# Mutating a nanobody against a Flavobacterium response regulator

The target is a response regulator receiver domain-containing protein from Flavobacterium: MITNAHQLTPAPQNLPVQKTCFFIDDDEDDRDFFCAAIQEIDPTIKCVFATDGIDAMSQLHAGEWVPDYIFVDMNMPLMDGKQCLVEIKKIQRLQNVPTYLYSTSSNPKLVAEILDMGATDFLIKPTSMVALEHLLKEIVV

The starting binder is a 113-residue nanobody: DVQLQASGGGSVQAGGSLRLSCVASQNILIFKLFGWYRQVPGSQRERVALIGKKRAMYAGSVEGRFTISRDNAKNSIYLQMNNLKPEDSAVYYCRADRRGPYWGQGTQVTVSS

The predicted pose of the binder on its target:
């Protein structure tokens, strides 16, 4: 299975702009649940995935595209979510893209730190489909 | 092509239990997600439960009462339905996702008061 579709635009001509969520998470279930929830909210929103921070940076540097939203898992091997946020914010065209840290748990010091670094918000991963759909609807609608 | 065979429906009194089964014609490890959906005539299908490789998620109306599971050796997905209510009566469909949805045929669940 391809976890990354760099062919984001087989160029549908003269169509309305399709919003894109870039979801960076090394857990296949998290990526799949995220996409299922987004499709339930608005099936016209495109989900693009990265499997880790290095994969994410490779995709972001490979082109001129600007996702409408970025979600970064906090706990990833090699390049964690905080490191990934730093690298994303170094990219000038992405500085105004809403960027969310997405984690199973939090602490107040970490939350304050990532907000100071330019994250839009820190989100706790929901454990139910209703909670996940509700969380994402508040962001992408 | 993938074929899904759903079974295990039936009639039961409120408070009872049923176990639905869905057998895939191919190795289920090739799929990203499996799900159980249900439909009452005249309504849209609703998502009841999803299971990925390790974890599951549920609709709020069934959380705590229903459990989705998979048995990779038997190419099967199950829905254990406990404490059934009349509002759980529906045709239940299994679904597998890979590069698009594959649907099983429905199995009727009827819960009497």
């Amino acid at each position: 299975m391809i976890t990354n579709a760099h062919q984001l635009t087989p160029a549908p001509q003269n169509l309305p702009v399709q919003k894109t969520c870039f979801f960076i998470d090394d857990d296949e279930d998290d990526r799949d649940f995220f996409c299922a929830a987004i499709q339930e909210i608005d099936p016209t929103i495109k989900c693009v995935f990265a499997t880790d921070g290095i994969d994410a940076m490779s995709q972001l540097h490979a082109g001129e595209w600007v996702p409408d939203y970025i979600f970064v898992d906090m706990n990833m091997p090699l390049m964690d979510g905080k490191q990934c946020l730093v690298e994303i914010k170094k990219i000038q065209r992405l500085q105004n893209v809403p960027t969310y840290l997405y984690s199973t748990s939090s602490n107040p010091k970490l939350v304050a730190e990532i907000l100071d670094m330019g994250a839009t918000d820190f989100l706790i991963k929901p454990t139910s489909m209703v909670a996940l759909e509700h969380l994402l609807k508040e962001i992408v609608v | 092509d993938v074929q899904l065979q759903a079974s295990g429906g039936g009639s039961v009194q409120a408070g009872g239990s049923l176990r639905l089964s869905c057998v895939a014609s191919q190795n289920i490890l090739i799929f990203k997600l499996f799900g159980w959906y249900r439909q009452v005539p005249g309504s849209q299908r609703e998502r009841v439960a999803l299971i990925g490789k390790k974890r599951a998620m549920y609709a709020g109306s069934v959380e705590g009462r229903f459990t989705i599971s998979r048995d990779n050796a038997k190419n099967s997905i199950y829905l254990q339905m406990n404490n059934l209510k009349p509002e759980d009566s529906a045709v239940y469909y299994c679904r597998a996702d890979r590069r698009g949805p594959y649907w099983g045929q429905g199995t009727q669940v009827t819960v009497s008061s």

Residues are numbered sequentially along each chain, not by an antibody scheme. Every structure and effect on binding described here is computed from predicted complexes, not measured.

The site on the target has an acidic stretch of Asp27, Glu28, Asp29, Asp30 and Asp32, mostly helical, beside a hydrophobic patch formed by Phe33 and Met129. The starting binder meets the acids with Lys32 in CDR1 and Lys53, Lys54 and Arg55 in CDR2, and covers the patch with Leu33, Leu50 and Met57. Its framework residue Arg47 forms salt bridges with the target's Glu40 and Glu133.

## p.Lys53Asn

Consider p.Lys53Asn, which is predicted to worsen binding. The binder's Lys53 packs against and forms a salt bridge with the target's Glu28, and makes a backbone hydrogen bond to Asp29. With asparagine, the complex cannot be modelled confidently. A short, neutral side chain probably lacks the reach and charge that suit Glu28. Lysine stays.

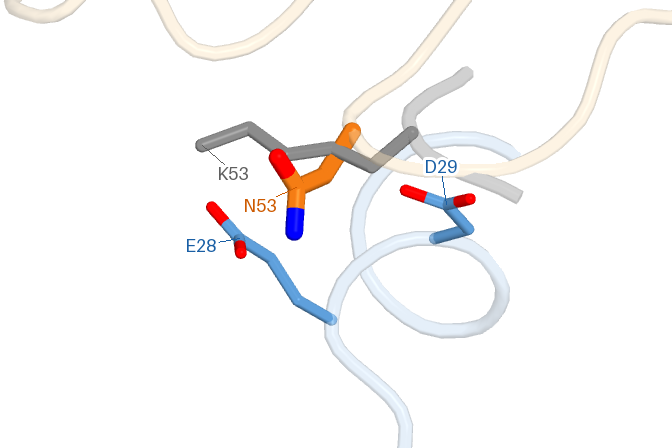
The p.Lys53Asn mutation beside target Glu28 and Asp29, with the old side chain gray, the new one orange and target residues blue. These views use one predicted model apiece and draw its polar contacts as dashes; the text follows the consensus of the predictions, so the two can differ.

## p.Lys32Arg + p.Leu50Ser + p.Lys54Arg + p.Ala56Leu

Against the best design so far, this mutant is predicted to lose heavily on binding. Beforehand, the binder's Lys32 pairs with target Asp32, Leu50 rests on target Met129, Lys54 makes a backbone hydrogen bond to target Asp29, and Ala56 grazes target Phe33. The mutant has no reliable placement. Both arginines preserve charge, so lost hydrophobic packing at 50 or added bulk at 56 are plausible causes, though neither is isolated. The set is dropped.

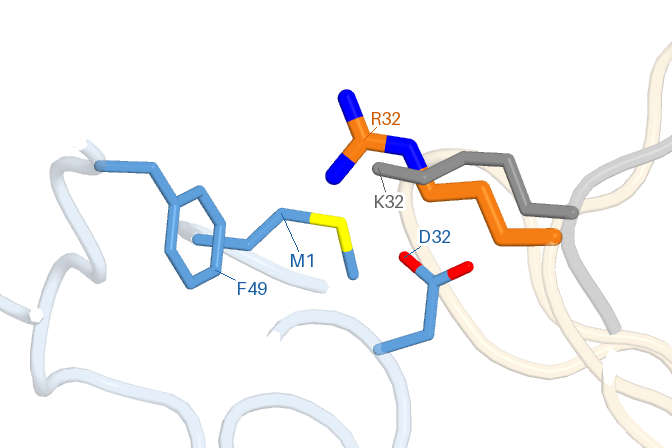
The p.Lys32Arg mutation with target Met1, Asp32 and Phe49.

## p.Ile28Leu

For the binder carrying p.Ile28Leu, the modelled association with the target is favored over the best design so far. Neither isoleucine nor leucine at this CDR1 position touches the target consistently, so contacts do not explain the gain. Moving the side chain's branch away from the backbone may change how the loop sits. Leu28 is carried forward.

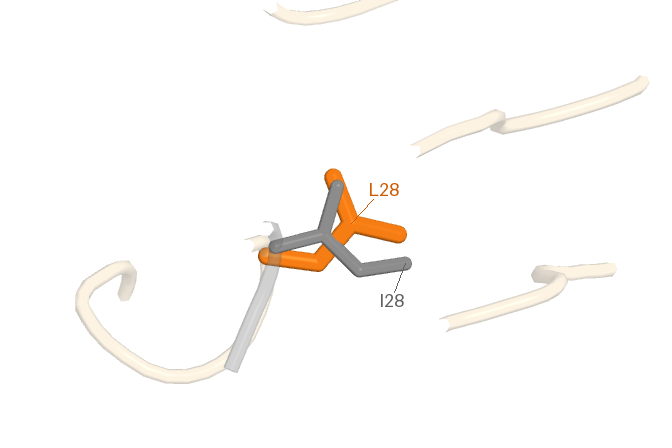
The p.Ile28Leu mutation, with no target residue near enough to draw.

## p.Leu33Val + p.Leu50Val + p.Gly52Asn + p.Ala56Asp

Consider this combination, which is expected to worsen binding greatly. The binder's Leu33 packs against target Asp32 and Phe33, and its Leu50 against Met129, while its Gly52 and Ala56 skim the target's Phe33. The mutant's position on the target is uncertain. Valines may be too short to cover the patch, and the other mutations put larger, polar groups beside an aromatic ring. Their effects cannot be separated, and none is kept.

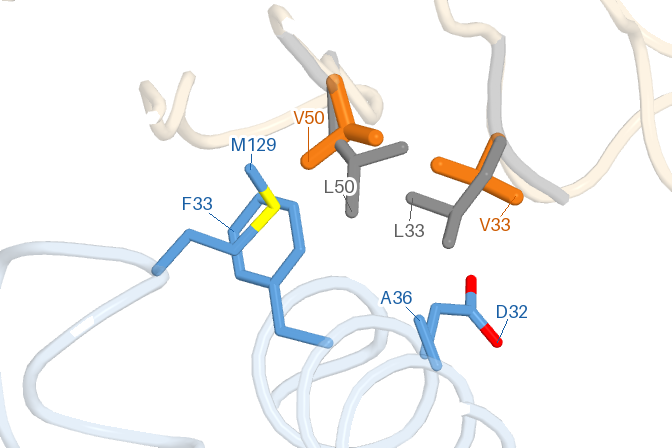
The p.Leu33Val + p.Leu50Val mutations, laid onto the earlier design's pose, with target Asp32, Phe33, Ala36 and Met129.

## p.Lys32Arg + p.Lys54Asn + p.Arg55Asn + p.Met57Phe

Against the best design so far, this mutant likely loses by a wide margin in predicted binding. The binder's Lys32 packs on target Asp32, and its Lys54 and Arg55 make backbone hydrogen bonds to target Asp29. Arg55 also forms salt bridges with target Asp27 and Asp30, while Met57 lies against target Phe33, Met129 and Leu132. No dependable arrangement emerges after mutation. Removing positive charge near the acids while replacing a flexible methionine with a rigid ring may disturb both halves of the site. The set is discarded.

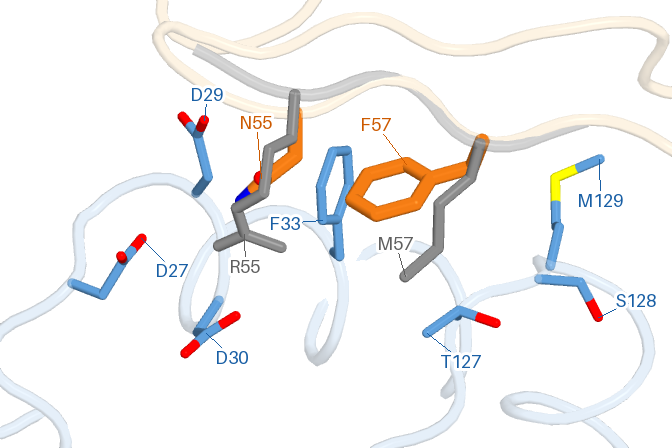
The p.Met57Phe + p.Arg55Asn mutations, laid onto the earlier design's pose, with target residues including Asp27, Asp30, Phe33 and Met129.

## p.Gly52Tyr + p.Lys53Asn + p.Arg55Tyr + p.Met57Leu

For the binder carrying these mutations, the computed association is strongly disfavored relative to the best design so far. They replace the binder's Lys53 and Arg55, which pair with the target's acids, its Met57 on the hydrophobic patch, and its Gly52, which brushes target Asp29 and Phe33. The new contacts cannot be read with confidence. Asn53 was already unfavorable alone, and a tyrosine may not fit where glycine sat, but the loss cannot be assigned to one change. None is retained.

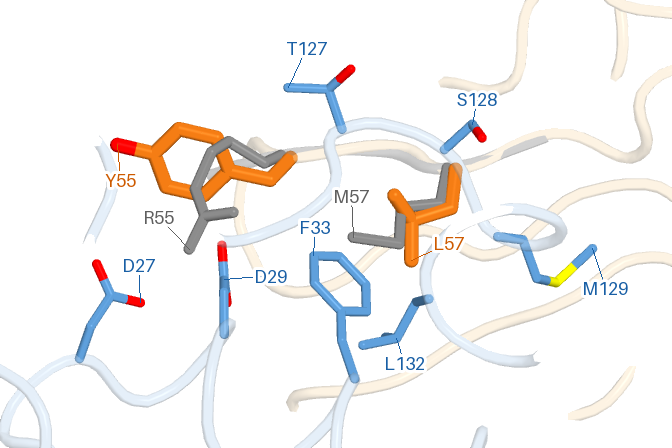
The p.Met57Leu + p.Arg55Tyr mutations, laid onto the earlier design's pose, with target residues including Asp27, Asp29, Phe33 and Met129.

## p.Tyr58Glu

Consider p.Tyr58Glu, which is predicted to improve binding greatly. In CDR2, the binder's Tyr58 only grazes target Ser128 and Met129, whereas Glu58 forms a backbone-to-backbone hydrogen bond with Met129. The binder's Ala59 gains the same kind of bond with target Val130, and its Met57 now packs against target Thr127.

Glutamate makes no salt bridge here. The inference is that replacing the ring lets this stretch of binder backbone settle against the target's. Glu58 joins Leu28 in the best design so far.

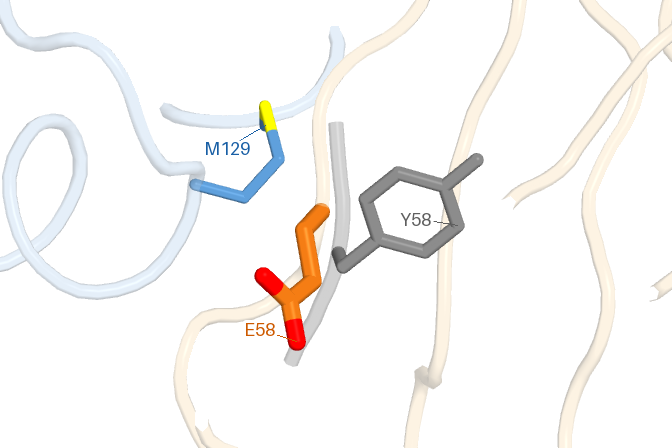
The p.Tyr58Glu mutation beside target Met129.

## p.Gly52Pro

Against the best design so far, p.Gly52Pro is expected to lose badly on binding. The binder's Gly52 makes only glancing contact with target Asp29 and Phe33, yet with proline the complex no longer has a well-defined arrangement. This position probably needs glycine's small size or backbone freedom, which also fits the results of the mutants containing Asn52 and Tyr52. Glycine stays.

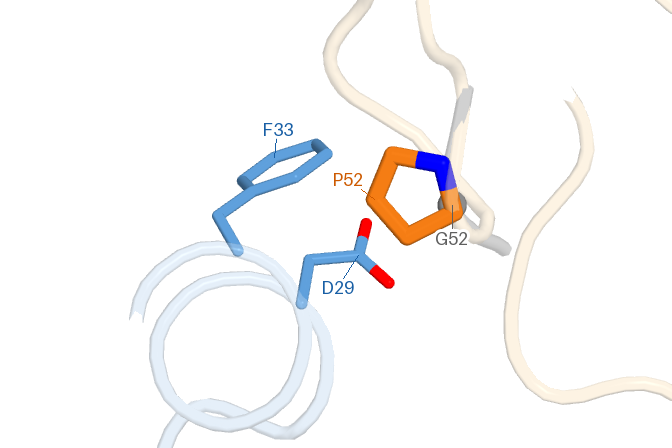
The p.Gly52Pro mutation, laid onto the earlier design's pose, with target Asp29 and Phe33.

## p.Ala56Thr

For the binder carrying p.Ala56Thr, the predicted association is disfavored relative to the best design so far. Both side chains just brush the target's Phe33, so the contacts leave the loss unexplained. A small residue may suit this part of CDR2, as the Leu56 and Asp56 combinations also suggest. Alanine is kept.

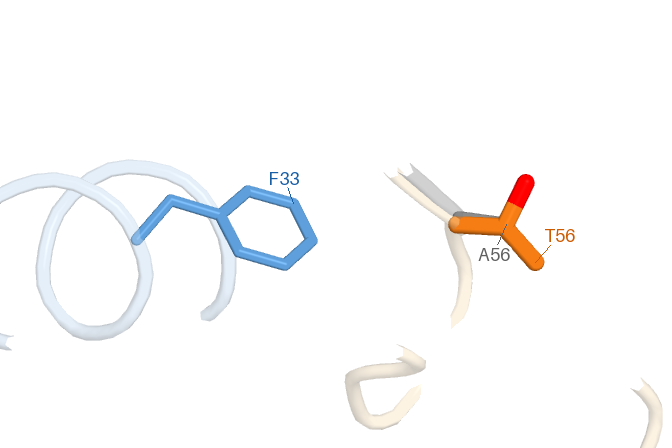
The p.Ala56Thr mutation beside target Phe33.

## p.Leu33Lys + p.Leu50Phe + p.Met57Phe + p.Ala59Glu

Consider this set, which is computed to worsen binding sharply. The binder's Leu33, Leu50 and Met57 together cover target Phe33 and Met129, and its Ala59 bonds to the backbone of target Val130. The mutant cannot be placed reliably. A charge at 33 and rigid rings at 50 and 57 may spoil the hydrophobic fit, although individual contributions are unknown. The set is dropped.

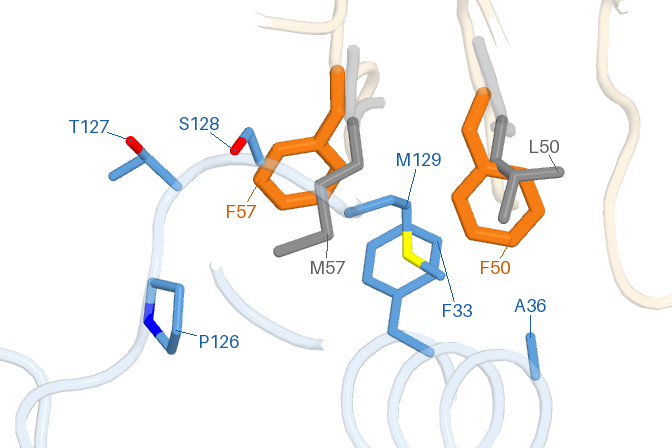
The p.Met57Phe + p.Leu50Phe mutations with target residues including Phe33, Ala36, Thr127 and Met129.

## p.Arg55Asn

Against the best design so far, p.Arg55Asn likely loses on predicted binding. The binder's Asn55 keeps the backbone hydrogen bond to target Asp29 and the packing on Phe33, and adds hydrogen bonding and packing with Asp29. However, arginine's salt bridges to target Asp27 and Asp30 disappear. The short amide engages neither acid, and its new contacts apparently do not compensate. Arg55 remains.

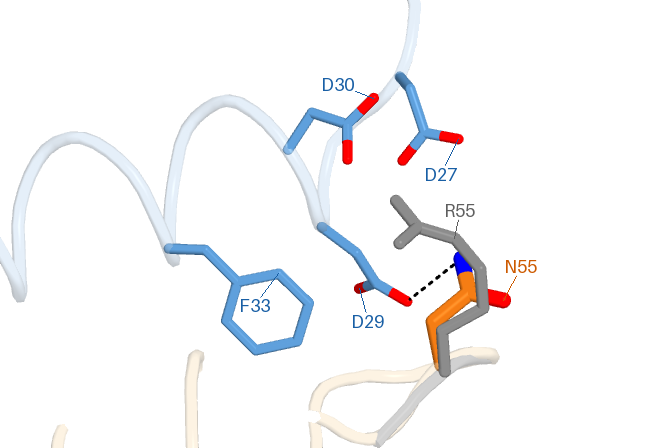
The p.Arg55Asn mutation with target Asp27, Asp29, Asp30 and Phe33.

## p.Leu29Asn + p.Phe34Leu + p.Lys54Arg + p.Arg55Tyr

For the binder carrying these mutations, the modelled association is favored over the best design so far. The binder's Tyr55 gives up arginine's salt bridges, but hydrogen bonds to target Asp30 and packs against Asp29 and Phe33. Its neighbor Arg54 picks up a salt bridge to target Asp27 that Lys54 did not make. Both positions keep their backbone hydrogen bonds to Asp29. Binder positions 29 and 34, in CDR1, make no lasting target contact before or after.

Arg54 and Tyr55 seem to share the work that Arg55 did alone, though no mutant isolates their contribution. Each appeared earlier in an unfavorable combination, a reminder that a group's result says little about each member. All four mutations are carried forward.

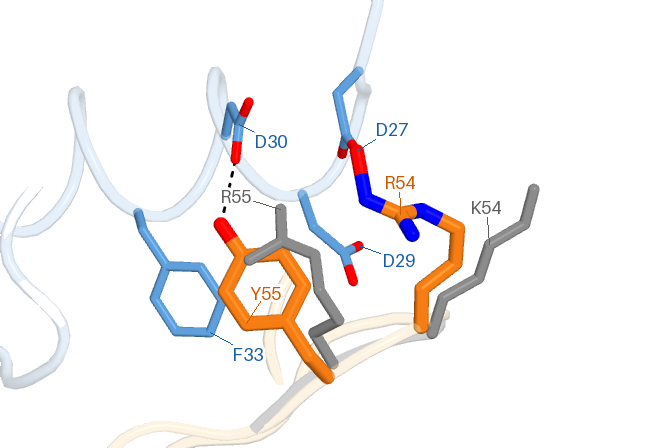
The p.Arg55Tyr + p.Lys54Arg mutations with target Asp27, Asp29, Asp30 and Phe33.

## p.Arg99Asp

Consider p.Arg99Asp, which is predicted to leave binding about the same. This CDR3 position has no consistent target contact with either residue, which probably explains why reversing its charge matters so little. The mutation is not adopted.

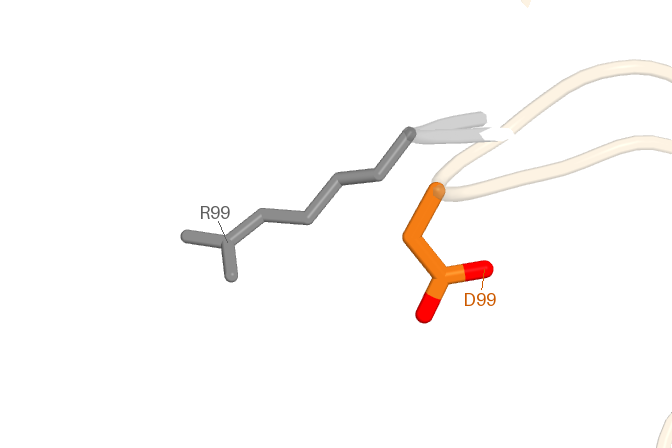
The p.Arg99Asp mutation, with no target residue close enough to show.

## p.Leu28Ile + p.Arg54Lys + p.Tyr55Lys + p.Glu58Tyr

Against the best design so far, this mutant is expected to lose heavily on binding. The binder's Lys55 forms salt bridges with target Asp27 and Asp30, but Lys54 lacks arginine's link to Asp27, and Tyr58 loses the backbone bond to target Met129. The binder's Leu50 also stops packing on target Phe33, as does its Lys53 on target Glu28. Position 28 still makes no regular contact.

Salt bridges at 55 evidently cannot offset the rest. Undoing the changes at 28 and 58, each favorable alone, probably contributes to the loss. The set is discarded.

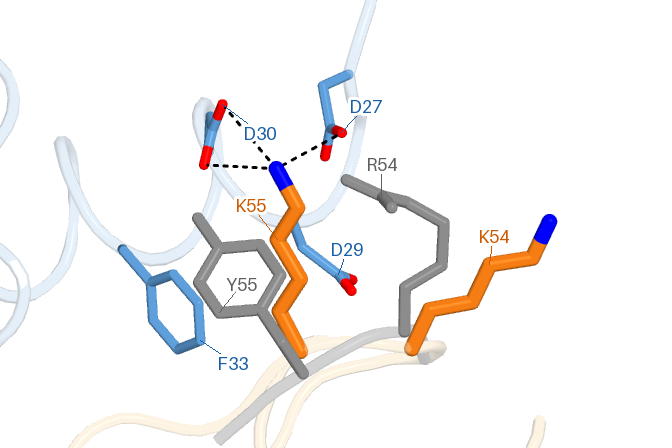
The p.Tyr55Lys + p.Arg54Lys mutations with target Asp27, Asp29, Asp30 and Phe33.

## p.Arg98Lys

For the binder carrying p.Arg98Lys, the computed association is on par with the best design so far. The swap preserves charge at a CDR3 position where neither side chain engages the target steadily. Arg98 stays.

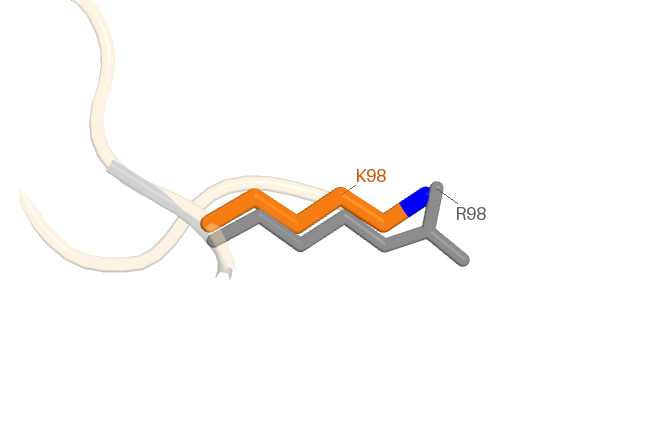
The p.Arg98Lys mutation, with no target residue within drawing range.

## p.Asp97Glu

Consider p.Asp97Glu, which is expected to leave binding essentially unchanged. Lengthening this acidic CDR3 side chain creates no persistent target contact, and there was none to lose. Asp97 is retained.

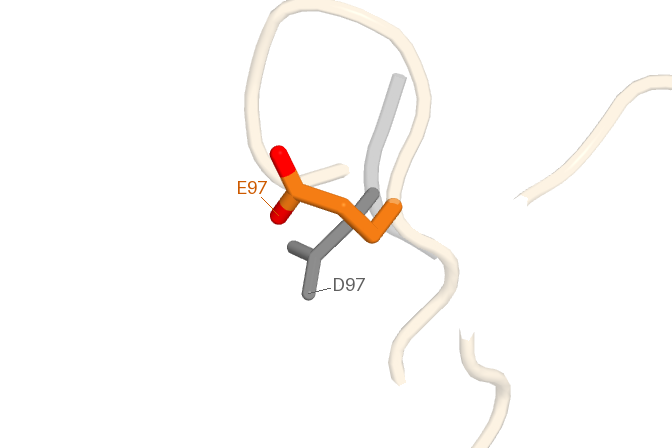
The p.Asp97Glu mutation, with no target residue near enough to appear.

## p.Leu33Glu

Against the best design so far, p.Leu33Glu likely loses by a large margin in predicted binding. The binder's Leu33 packs against the target's Asp32 and Phe33, and with glutamate no trustworthy complex is obtained. A carboxylate would cover the ring poorly and could repel the aspartate. Together with the Val33 and Lys33 combinations, this suggests a need for a nonpolar side chain with leucine's reach. Leucine stays.

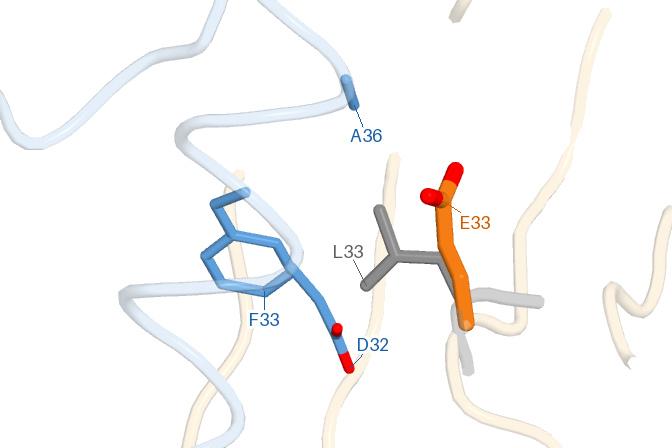
The p.Leu33Glu mutation with target Asp32, Phe33 and Ala36.

## The resulting design

The best design overall carries p.Ile28Leu + p.Leu29Asn + p.Phe34Leu + p.Lys54Arg + p.Arg55Tyr + p.Tyr58Glu. Its interface is modelled with confidence, and it is predicted to bind far better than the starting nanobody.

Its sequence is: DVQLQASGGGSVQAGGSLRLSCVASQNLNIFKLLGWYRQVPGSQRERVALIGKRYAMEAGSVEGRFTISRDNAKNSIYLQMNNLKPEDSAVYYCRADRRGPYWGQGTQVTVSS

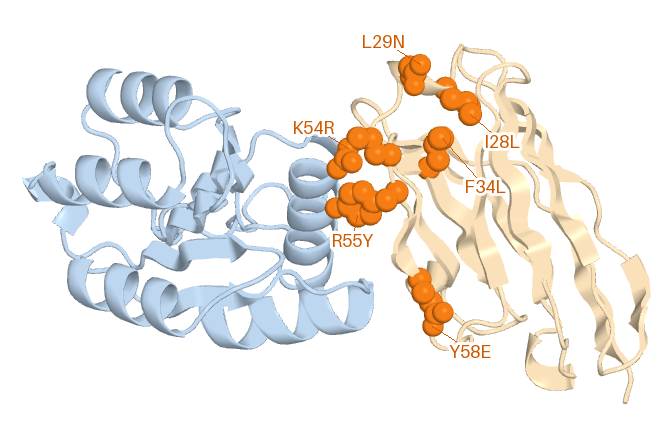
The whole final complex, with the target pale blue, the binder pale orange and side chains that differ from the start as orange spheres.

## What this target wants from a binder

The predictions favor an interface carried mainly by CDR2. Facing the target's acids, they favor long, positive side chains at binder positions 53 and 54: lysine for Glu28 and arginine for Asp27. Alongside Arg54, a tyrosine at 55 can both hydrogen bond to target Asp30 and pack on Phe33. All three binder positions make backbone hydrogen bonds to target Asp29.

Over the target's Phe33 and Met129, the models favor nonpolar, nonaromatic side chains: the binder's Leu33, Leu50 and Met57, although 50 and 57 were changed only in combinations. At the edges, binder Lys32 packs on target Asp32, and Arg47 pairs with target Glu133. The largest predicted gain comes from Glu58 in place of tyrosine, which brings backbone pairing with target Met129. Leu28 is also favored, for reasons the contacts do not reveal.

The predictions argue against replacing the binder's Gly52, enlarging Ala56, putting a charge at 33, or introducing a short, neutral asparagine alone at 53 or 55. The changes tried at CDR3 positions 97 to 99 make little computed difference.